The target is a cadherin domain-containing protein from Gigaspora margarita.

Target sequence: MPFMAARRRLTNDGVFDCAVYDVEDVPILYTTWEPDPVGPDGTVMSFYVSQTLTEPSTVSTKLFFAFNDPSSGLLIGYTVHPVDENITVIQDTFNVIIPKKIPSTYAVTVMVKDVNAVKHCVSFLRAIRVQDKY

Starting binder sequence: MNEEEKKKVEEALEKFIKLVENPDDFFSFLSPEEYKKEYKKKYEEFEKAYEKLFKKNGDDEEDKKELIKLKAKLQKYLILHDDLYEKFLKN

The two are predicted to dock like this:
Amino acid sequence: MPFMAARRRLTNDGVFDCAVYDVEDVPILYTTWEPDPVGPDGTVMSFYVSQTLTEPSTVSTKLFFAFNDPSSGLLIGYTVHPVDENITVIQDTFNVIIPKKIPSTYAVTVMVKDVNAVKHCVSFLRAIRVQDKY
Amino acid sequence: MNEEEKKKVEEALEKFIKLVENPDDFFSFLSPEEYKKEYKKKYEEFEKAYEKLFKKNGDDEEDKKELIKLKAKLQKYLILHDDLYEKFLKN
Repeated sequence: MPFMAARRRLTNDGVFDCAVYDVEDVPILYTTWEPDPVGPDGTVMSFYVSQTLTEPSTVSTKLFFAFNDPSSGLLIGYTVHPVDENITVIQDTFNVIIPKKIPSTYAVTVMVKDVNAVKHCVSFLRAIRVQDKY
Repeated sequence: MNEEEKKKVEEALEKFIKLVENPDDFFSFLSPEEYKKEYKKKYEEFEKAYEKLFKKNGDDEEDKKELIKLKAKLQKYLILHDDLYEKFLKN
């Protein structure tokens, strides 16, 4: 199997590393979301985050939900939630508004940051949803 | 697009990045108020240079794509250093 073909075997969920934020070598953040298919801009996307942290959270720990145009990296919008101090597991639901002017193809990035250090990250692409076959 | 004007936008971006990547290097000789002024100044210098060049070249799709990537890079650093953004720009 050629190496180029292996790189093109990304899953249907469209999960990438968080390279748009120069984030590599961090554990993949575990999350699910609803609704799927997602609604239009201005509606809610509810993320269930269930993540064991590699180090206990601090007063500076935050959870980010960012929406980017994947071709340019342009930030369309983002939401930040503080994380309770001194916990070892995030296990909660976070309601996030899909930003206005969201393009038909966009990347969602979810990351746990402590000040400038990204501790966990996941990104996925909405453009891989195949709802329009009808 | 004019390469000298593009280079000015790129230089403004690099100055902003240097400011936010290692803020402790600046805190040794700048007060928080002085750092806040530098943060706002560097951000505004980028925005002014970017907007001028974007208006001048906004009809060329390839030039527009190049410029948007510079804006996206600024936004990446704003997010990665959101503590500085919250403290010094958002107010």

All structures, and all judgments of whether a change strengthens, weakens or preserves binding, are computed rather than measured.

The first variant makes two substitutions in the binder's fourth helix, Gln75→His and Leu80→Ser. Gln75 rests against target Leu75 and hydrogen-bonds to its backbone, while Leu80 touches target Tyr21 and makes a backbone hydrogen bond to target Lys113. The pair is predicted to hurt binding severely, and the starting design remains the current lead. No reliable bound arrangement emerges, so the loss cannot be traced to either position.

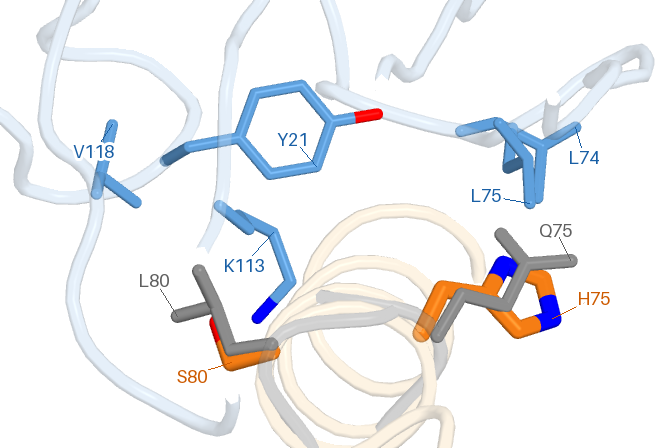
Gln75→His and Leu80→Ser laid onto the earlier pose, with old side chains in gray, new ones in orange, and target residues, including Tyr21, Leu75 and Lys113, in blue. Throughout, dashed lines are the polar contacts of just the one model drawn; the description keeps to bonds found in a majority of the models.

Lys69→Arg and Leu80→Ala alter a lysine that grazes target Ser71 and Ser72 and the leucine beside target Tyr21. In predicted binding, this variant underperforms the current lead. Arg69 settles against target Ser72, but Ala80 only brushes target Lys113 and Asn116. Losing the leucine's contacts probably costs more than the arginine returns.

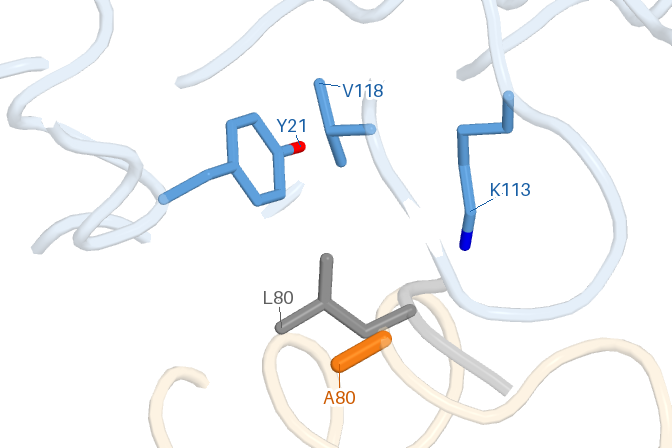
Leu80→Ala beside target Tyr21, Lys113 and Val118.

The binder is changed by Asp83→Glu, at a fifth-helix residue in marginal contact with target Val115 and Asn116. What follows is a large predicted impairment of binding, and the variant cannot be placed on the target with confidence. The substitution keeps the charge and adds just one methylene group, and the aspartate's faint contacts do not explain so large an effect.

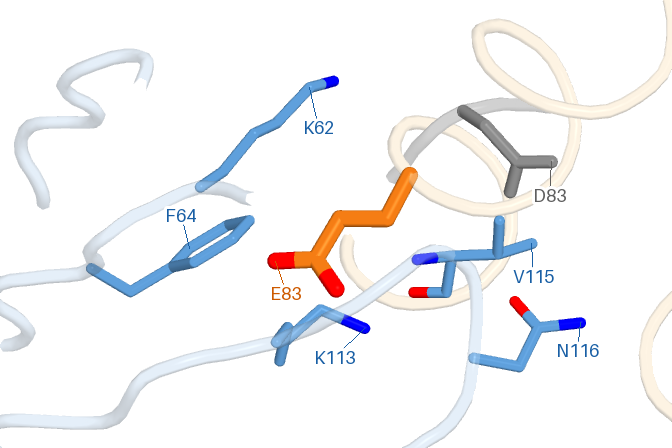
Asp83→Glu overlaid on the earlier pose, near target Lys113, Val115 and Asn116.

Ala72→Asn enlarges a binder residue lying against target Gly73, and the accompanying Leu80→Ile reshapes the side chain on target Tyr21. The binder bearing both is expected to engage the target far less tightly than the current lead does. No dependable complex is obtained. Asparagine may crowd the close approach to the glycine, or isoleucine's branch near the backbone may fit poorly.

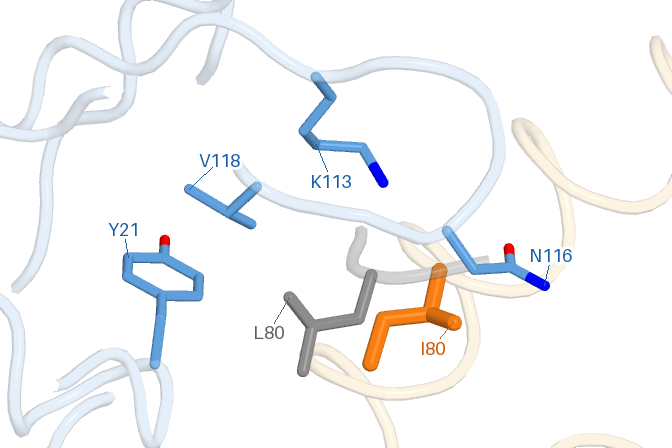
Leu80→Ile superimposed on the earlier pose, with target Tyr21, Lys113 and Asn116.

His81→Tyr falls in a binder loop, where the histidine only skims target Asn116. With this substitution, computed binding comes out much weaker than for the current lead. The variant's position on the target is uncertain, and the histidine's slight contact offers no clear reason for the loss.

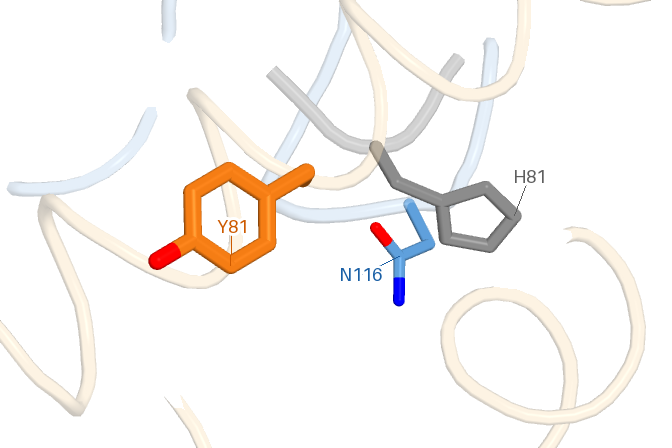
His81→Tyr laid onto the earlier pose, next to target Asn116.

Asp82→Lys reverses the charge of a binder residue that forms salt bridges with target Lys62 and Lys113 and leans on target Phe64. Carrying it, the binder is predicted to bind far worse than the current lead. There is no trustworthy bound structure to inspect, but a positive charge between two lysines would plausibly turn attraction into repulsion.

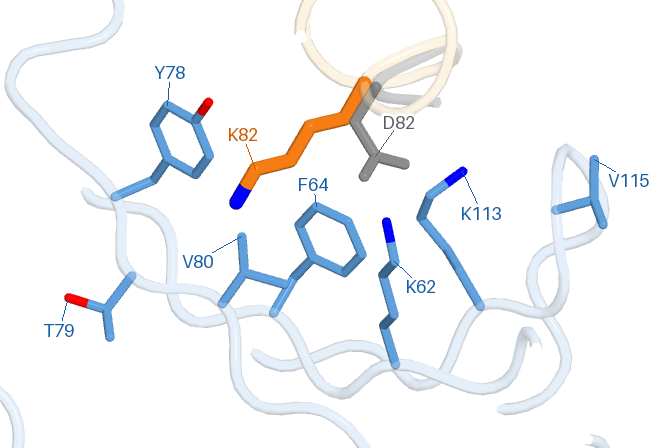
Asp82→Lys overlaid on the earlier pose, among target Lys62, Phe64 and Lys113.

Lys76→Glu is paired with Tyr85→His. Binder Lys76 lies against target Tyr21 and forms a salt bridge with target Asp22, whereas binder Tyr85 scarcely reaches target Tyr78. Evaluated together, the substitutions hurt modelled binding badly and leave no well-defined complex. Repulsion between the new glutamate and target Asp22 is a likely cause, although the histidine may contribute.

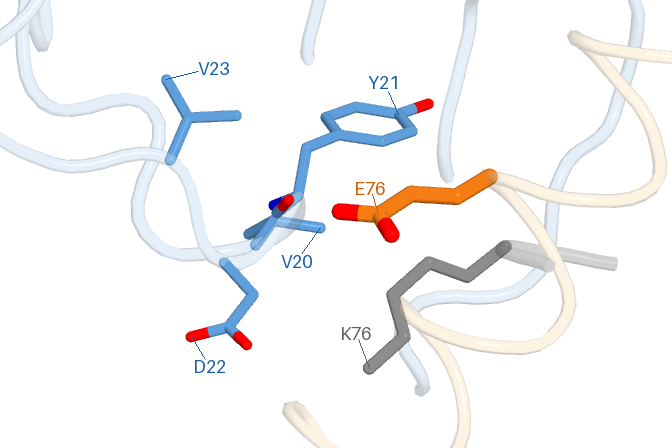
Lys76→Glu with target Val20, Tyr21, Asp22 and Val23.

Ile68→His and Tyr85→Gln replace an isoleucine resting on target Leu74 and the tyrosine at the fringe of target Tyr78. This variant's predicted binding outperforms that of the current lead, and both substitutions are carried forward. His68 still meets target Leu74, and Gln85 still only grazes target Tyr78. The gains appear elsewhere, as binder Lys71 closes onto target Leu74 and binder Asp83 onto target Val115. The helices may be seating better, but neither substitution can be credited alone.

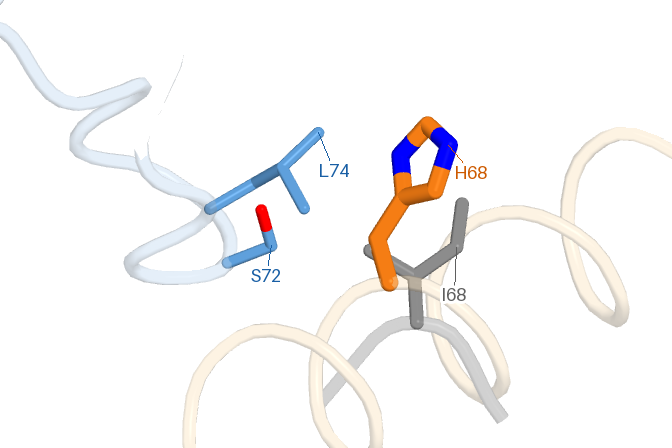
Ile68→His beside target Ser72 and Leu74.

The binder is next changed by Lys71→Asn and Leu80→Ile. In the current lead, Lys71 touches target Leu74, and Leu80 makes its backbone hydrogen bond to target Lys113. The predicted consequence is impaired binding. The binder shifts, with Asn71 hydrogen-bonding to the backbone of target Gly73, Ile80 meeting target Asn116, and binder Tyr50 reaching target Ser72 and Leu74. Meanwhile binder His68, Lys69 and Ala72 lose their hold on target Leu74, Ser72 and Gly73, respectively. The new contacts apparently fail to repay those lost.

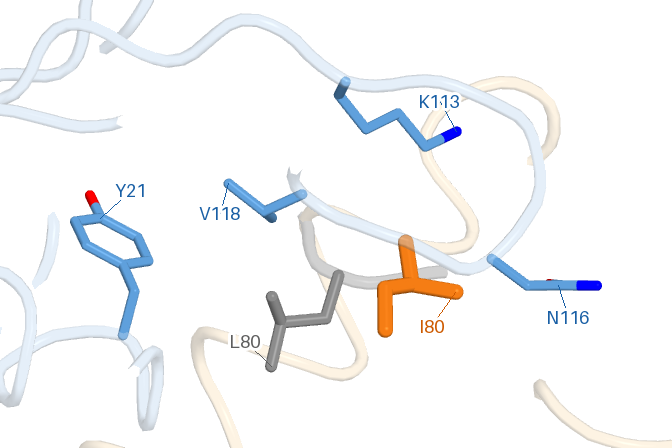
Leu80→Ile among target Tyr21, Lys113, Asn116 and Val118.

Asp82→Gln removes the charge from a residue that, in the current lead, pairs with target Lys62 and touches target Phe64. The binder bearing it is modelled to engage the target less tightly than the current lead does. Gln82 keeps the Phe64 contact and hydrogen-bonds to Lys62. It seems to trade a salt bridge for a weaker interaction without adding any packing in return.

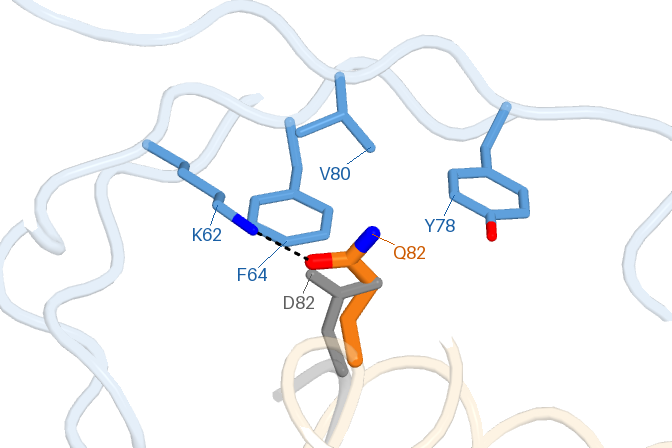
Asp82→Gln with target Lys62, Phe64, Tyr78 and Val80.

Asp82→His puts a ring in place of the same aspartate, next to target Lys62 and Phe64. With it, predicted binding comes out stronger than for the current lead, and this variant takes over that role. His82 gives up the salt bridge but nestles against target Phe64, Tyr78 and Val80, and it hydrogen-bonds to Tyr78. The imidazole probably suits this largely aromatic patch because it offers both a flat packing surface and polar nitrogens.

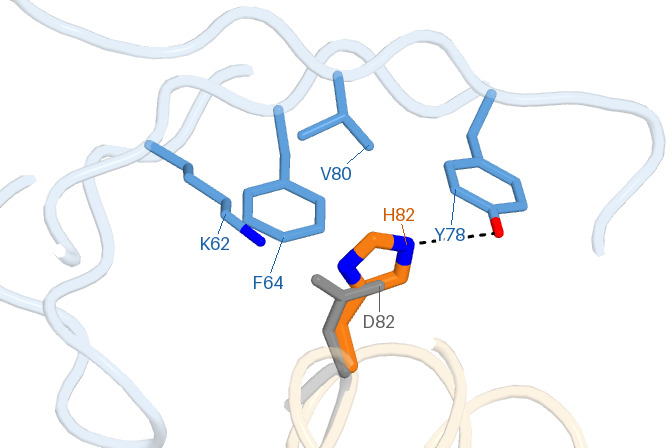
Asp82→His with target Lys62, Phe64, Tyr78 and Val80.

His68→Phe and His82→Gln replace the binder histidine on target Leu74 and the one on target Phe64, Tyr78 and Val80. Carrying both, the binder is expected to bind much worse than the current lead. Phe68 retains the Leu74 contact. Gln82 touches target Phe64 and hydrogen-bonds to target Lys62 but misses Tyr78 and Val80, and binder Lys65 parts from target Ser71. Glutamine's earlier showing at position 82 suggests that it accounts for some of the loss, while the phenylalanine's share is unknown.

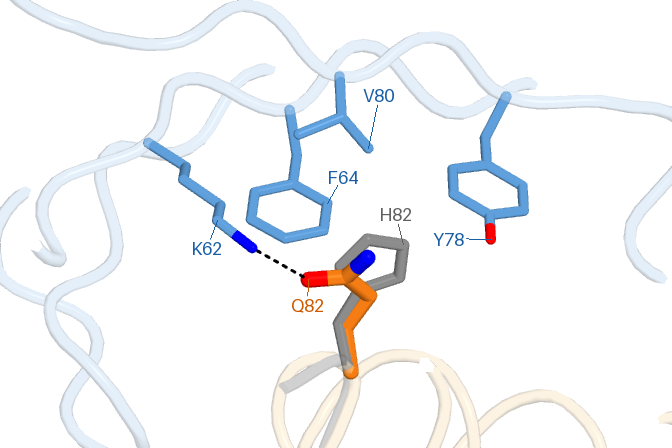
His82→Gln near target Lys62, Phe64, Tyr78 and Val80.

Ala72→Gly removes the binder's methyl group facing target Gly73, while Glu86→Trp replaces a salt-bridge partner of target Lys62. The combination is predicted to hurt binding greatly. In a shifted pose, Trp86 spreads across target Leu75, Ile76, Gly77 and Tyr78, binder Gln75 meets target Tyr21, and Gly72 hardly reaches target Val20, Tyr21 and Asp22. Binder Lys65, His68 and Lys69 all let go of the target loop running from Ser71 to Leu74. Even a broad new contact seems a poor exchange for that loop and the salt bridge, and glycine may also loosen the helix.

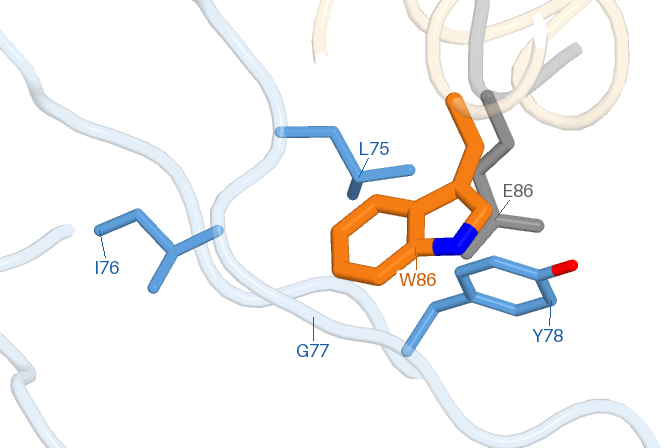
Glu86→Trp beside target Leu75, Ile76, Gly77 and Tyr78, with the old binder laid onto the new pose.

Phe54→Leu lies in the binder's third helix, where the phenylalanine has no lasting contact with the target. The variant's computed binding parallels that of the current lead, which is retained. Leu54 also stays clear of the interface, so exchanging one nonpolar side chain for another here presumably matters little.

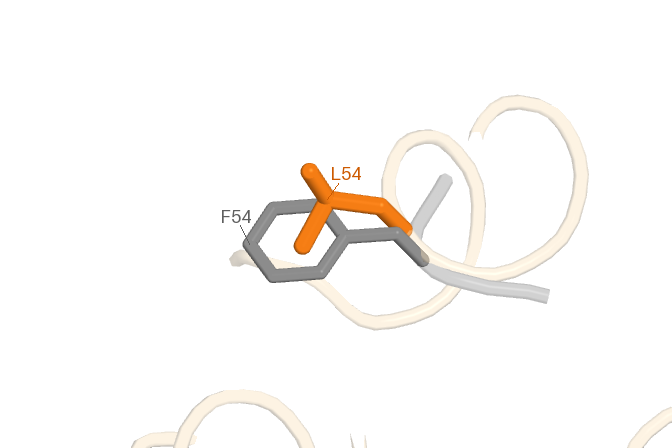
Phe54→Leu, with no target residue near enough to be drawn.

The binder is changed by Lys69→Ala and Lys76→Tyr. Lys69 rests on target Ser72, and Lys76 lies along target Tyr21 and Asp22, forming a salt bridge with the latter. A large impairment of predicted binding follows. Tyr76 touches both of the lysine's partners but cannot supply the charge, and Ala69 all but loses Ser72. Binder Lys65 also leaves target Ser71, and binder His82 loses its hydrogen bond to target Tyr78. The missing salt bridge is a plausible cause, as with Lys76→Glu, though neither variant tests it alone.

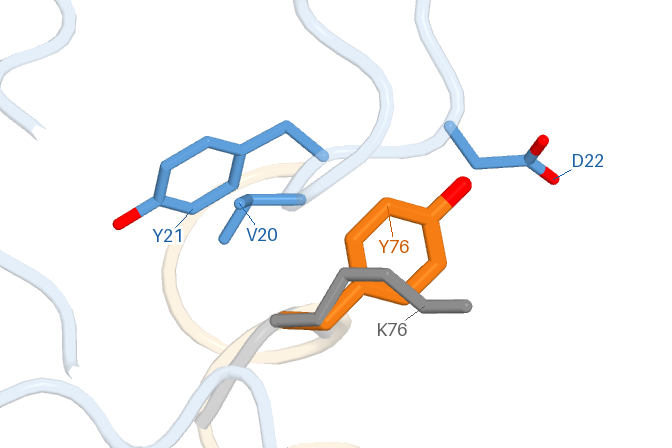
Lys76→Tyr beside target Val20, Tyr21 and Asp22.

Phe29→Glu comes with Ile79→Val. Binder Phe29, in the second helix, makes no persistent target contact, whereas binder Ile79 sits among target Tyr21, Phe64, Leu75 and Tyr78. The binder bearing this pair is predicted to engage the target less tightly than the current lead does. Glu29 remains off the interface, and Val79 keeps only Tyr21 and Tyr78. Valine probably underfills this hydrophobic site, although an effect of the glutamate on the binder's own fold cannot be excluded.

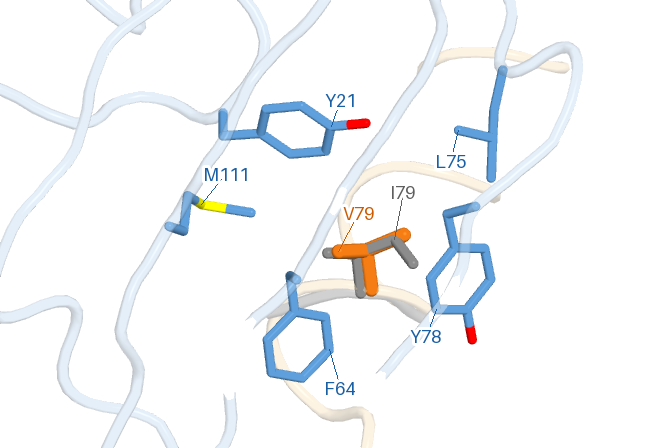
Ile79→Val among target Tyr21, Phe64, Leu75, Tyr78 and Met111.

Ile79→Leu keeps the size but moves the branch of the side chain that touches target Tyr21, Phe64, Leu75 and Tyr78. With it, modelled binding comes out about equal to that of the current lead, and the substitution is not adopted. Leu79 holds the aromatic contacts and exchanges target Leu75 for target Met111, which suggests that nonpolar volume matters more here than exact shape.

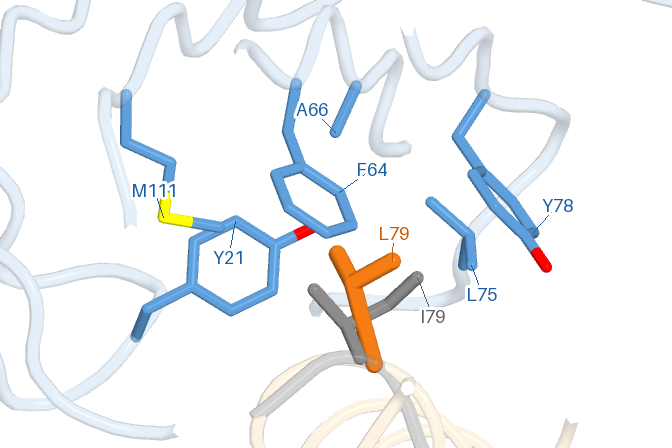
Ile79→Leu among target Tyr21, Phe64, Leu75, Tyr78 and Met111.

The best design overall carries Ile68→His, Asp82→His and Tyr85→Gln. It is predicted to bind far better than the starting design, and its interface is modelled with confidence.

Final binder sequence: MNEEEKKKVEEALEKFIKLVENPDDFFSFLSPEEYKKEYKKKYEEFEKAYEKLFKKNGDDEEDKKELHKLKAKLQKYLILHHDLQEKFLKN

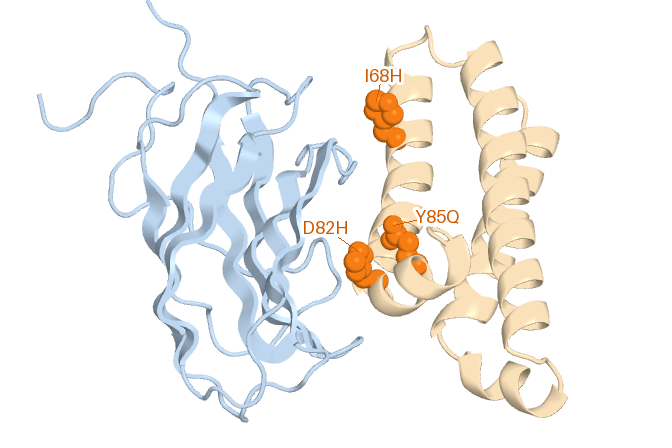
The whole final complex, with the target in pale blue, the binder in pale orange, and the side chains that differ from the start as orange spheres.

The predictions favor a binder whose fourth and fifth helices cover the target's aromatic patch while holding the neighboring loops. Binder position 79 calls for a nonpolar side chain the size of isoleucine or leucine, set among target Tyr21, Phe64 and Tyr78. At position 82, histidine is the best residue tried, combining ring packing with a hydrogen bond to target Tyr78. Aspartate comes next, ahead of glutamine, and lysine is strongly disfavored. Around this center, binder Lys76 and Glu86 pair with target Asp22 and Lys62, respectively, binder Gln85 and Lys90 hydrogen-bond to target Tyr78, and binder Gln75 hydrogen-bonds to the backbone of target Leu75.

Along the target loop from Ser71 to Leu74, the favored arrangement has binder Lys65, His68, Lys69, Lys71 and the small Ala72 in close contact, and variants that give up some of this grip are predicted to bind more weakly even when they gain contacts elsewhere. Binder Leu80 is safest kept, since every variant replacing it fares worse, though always alongside a second substitution. The predictions also argue against removing the charges at binder positions 76 and 86 or shrinking position 79, again on the evidence of paired changes. Lightly touching positions should not be assumed free to vary, as His81→Tyr and Asp83→Glu each bring a large predicted loss on their own.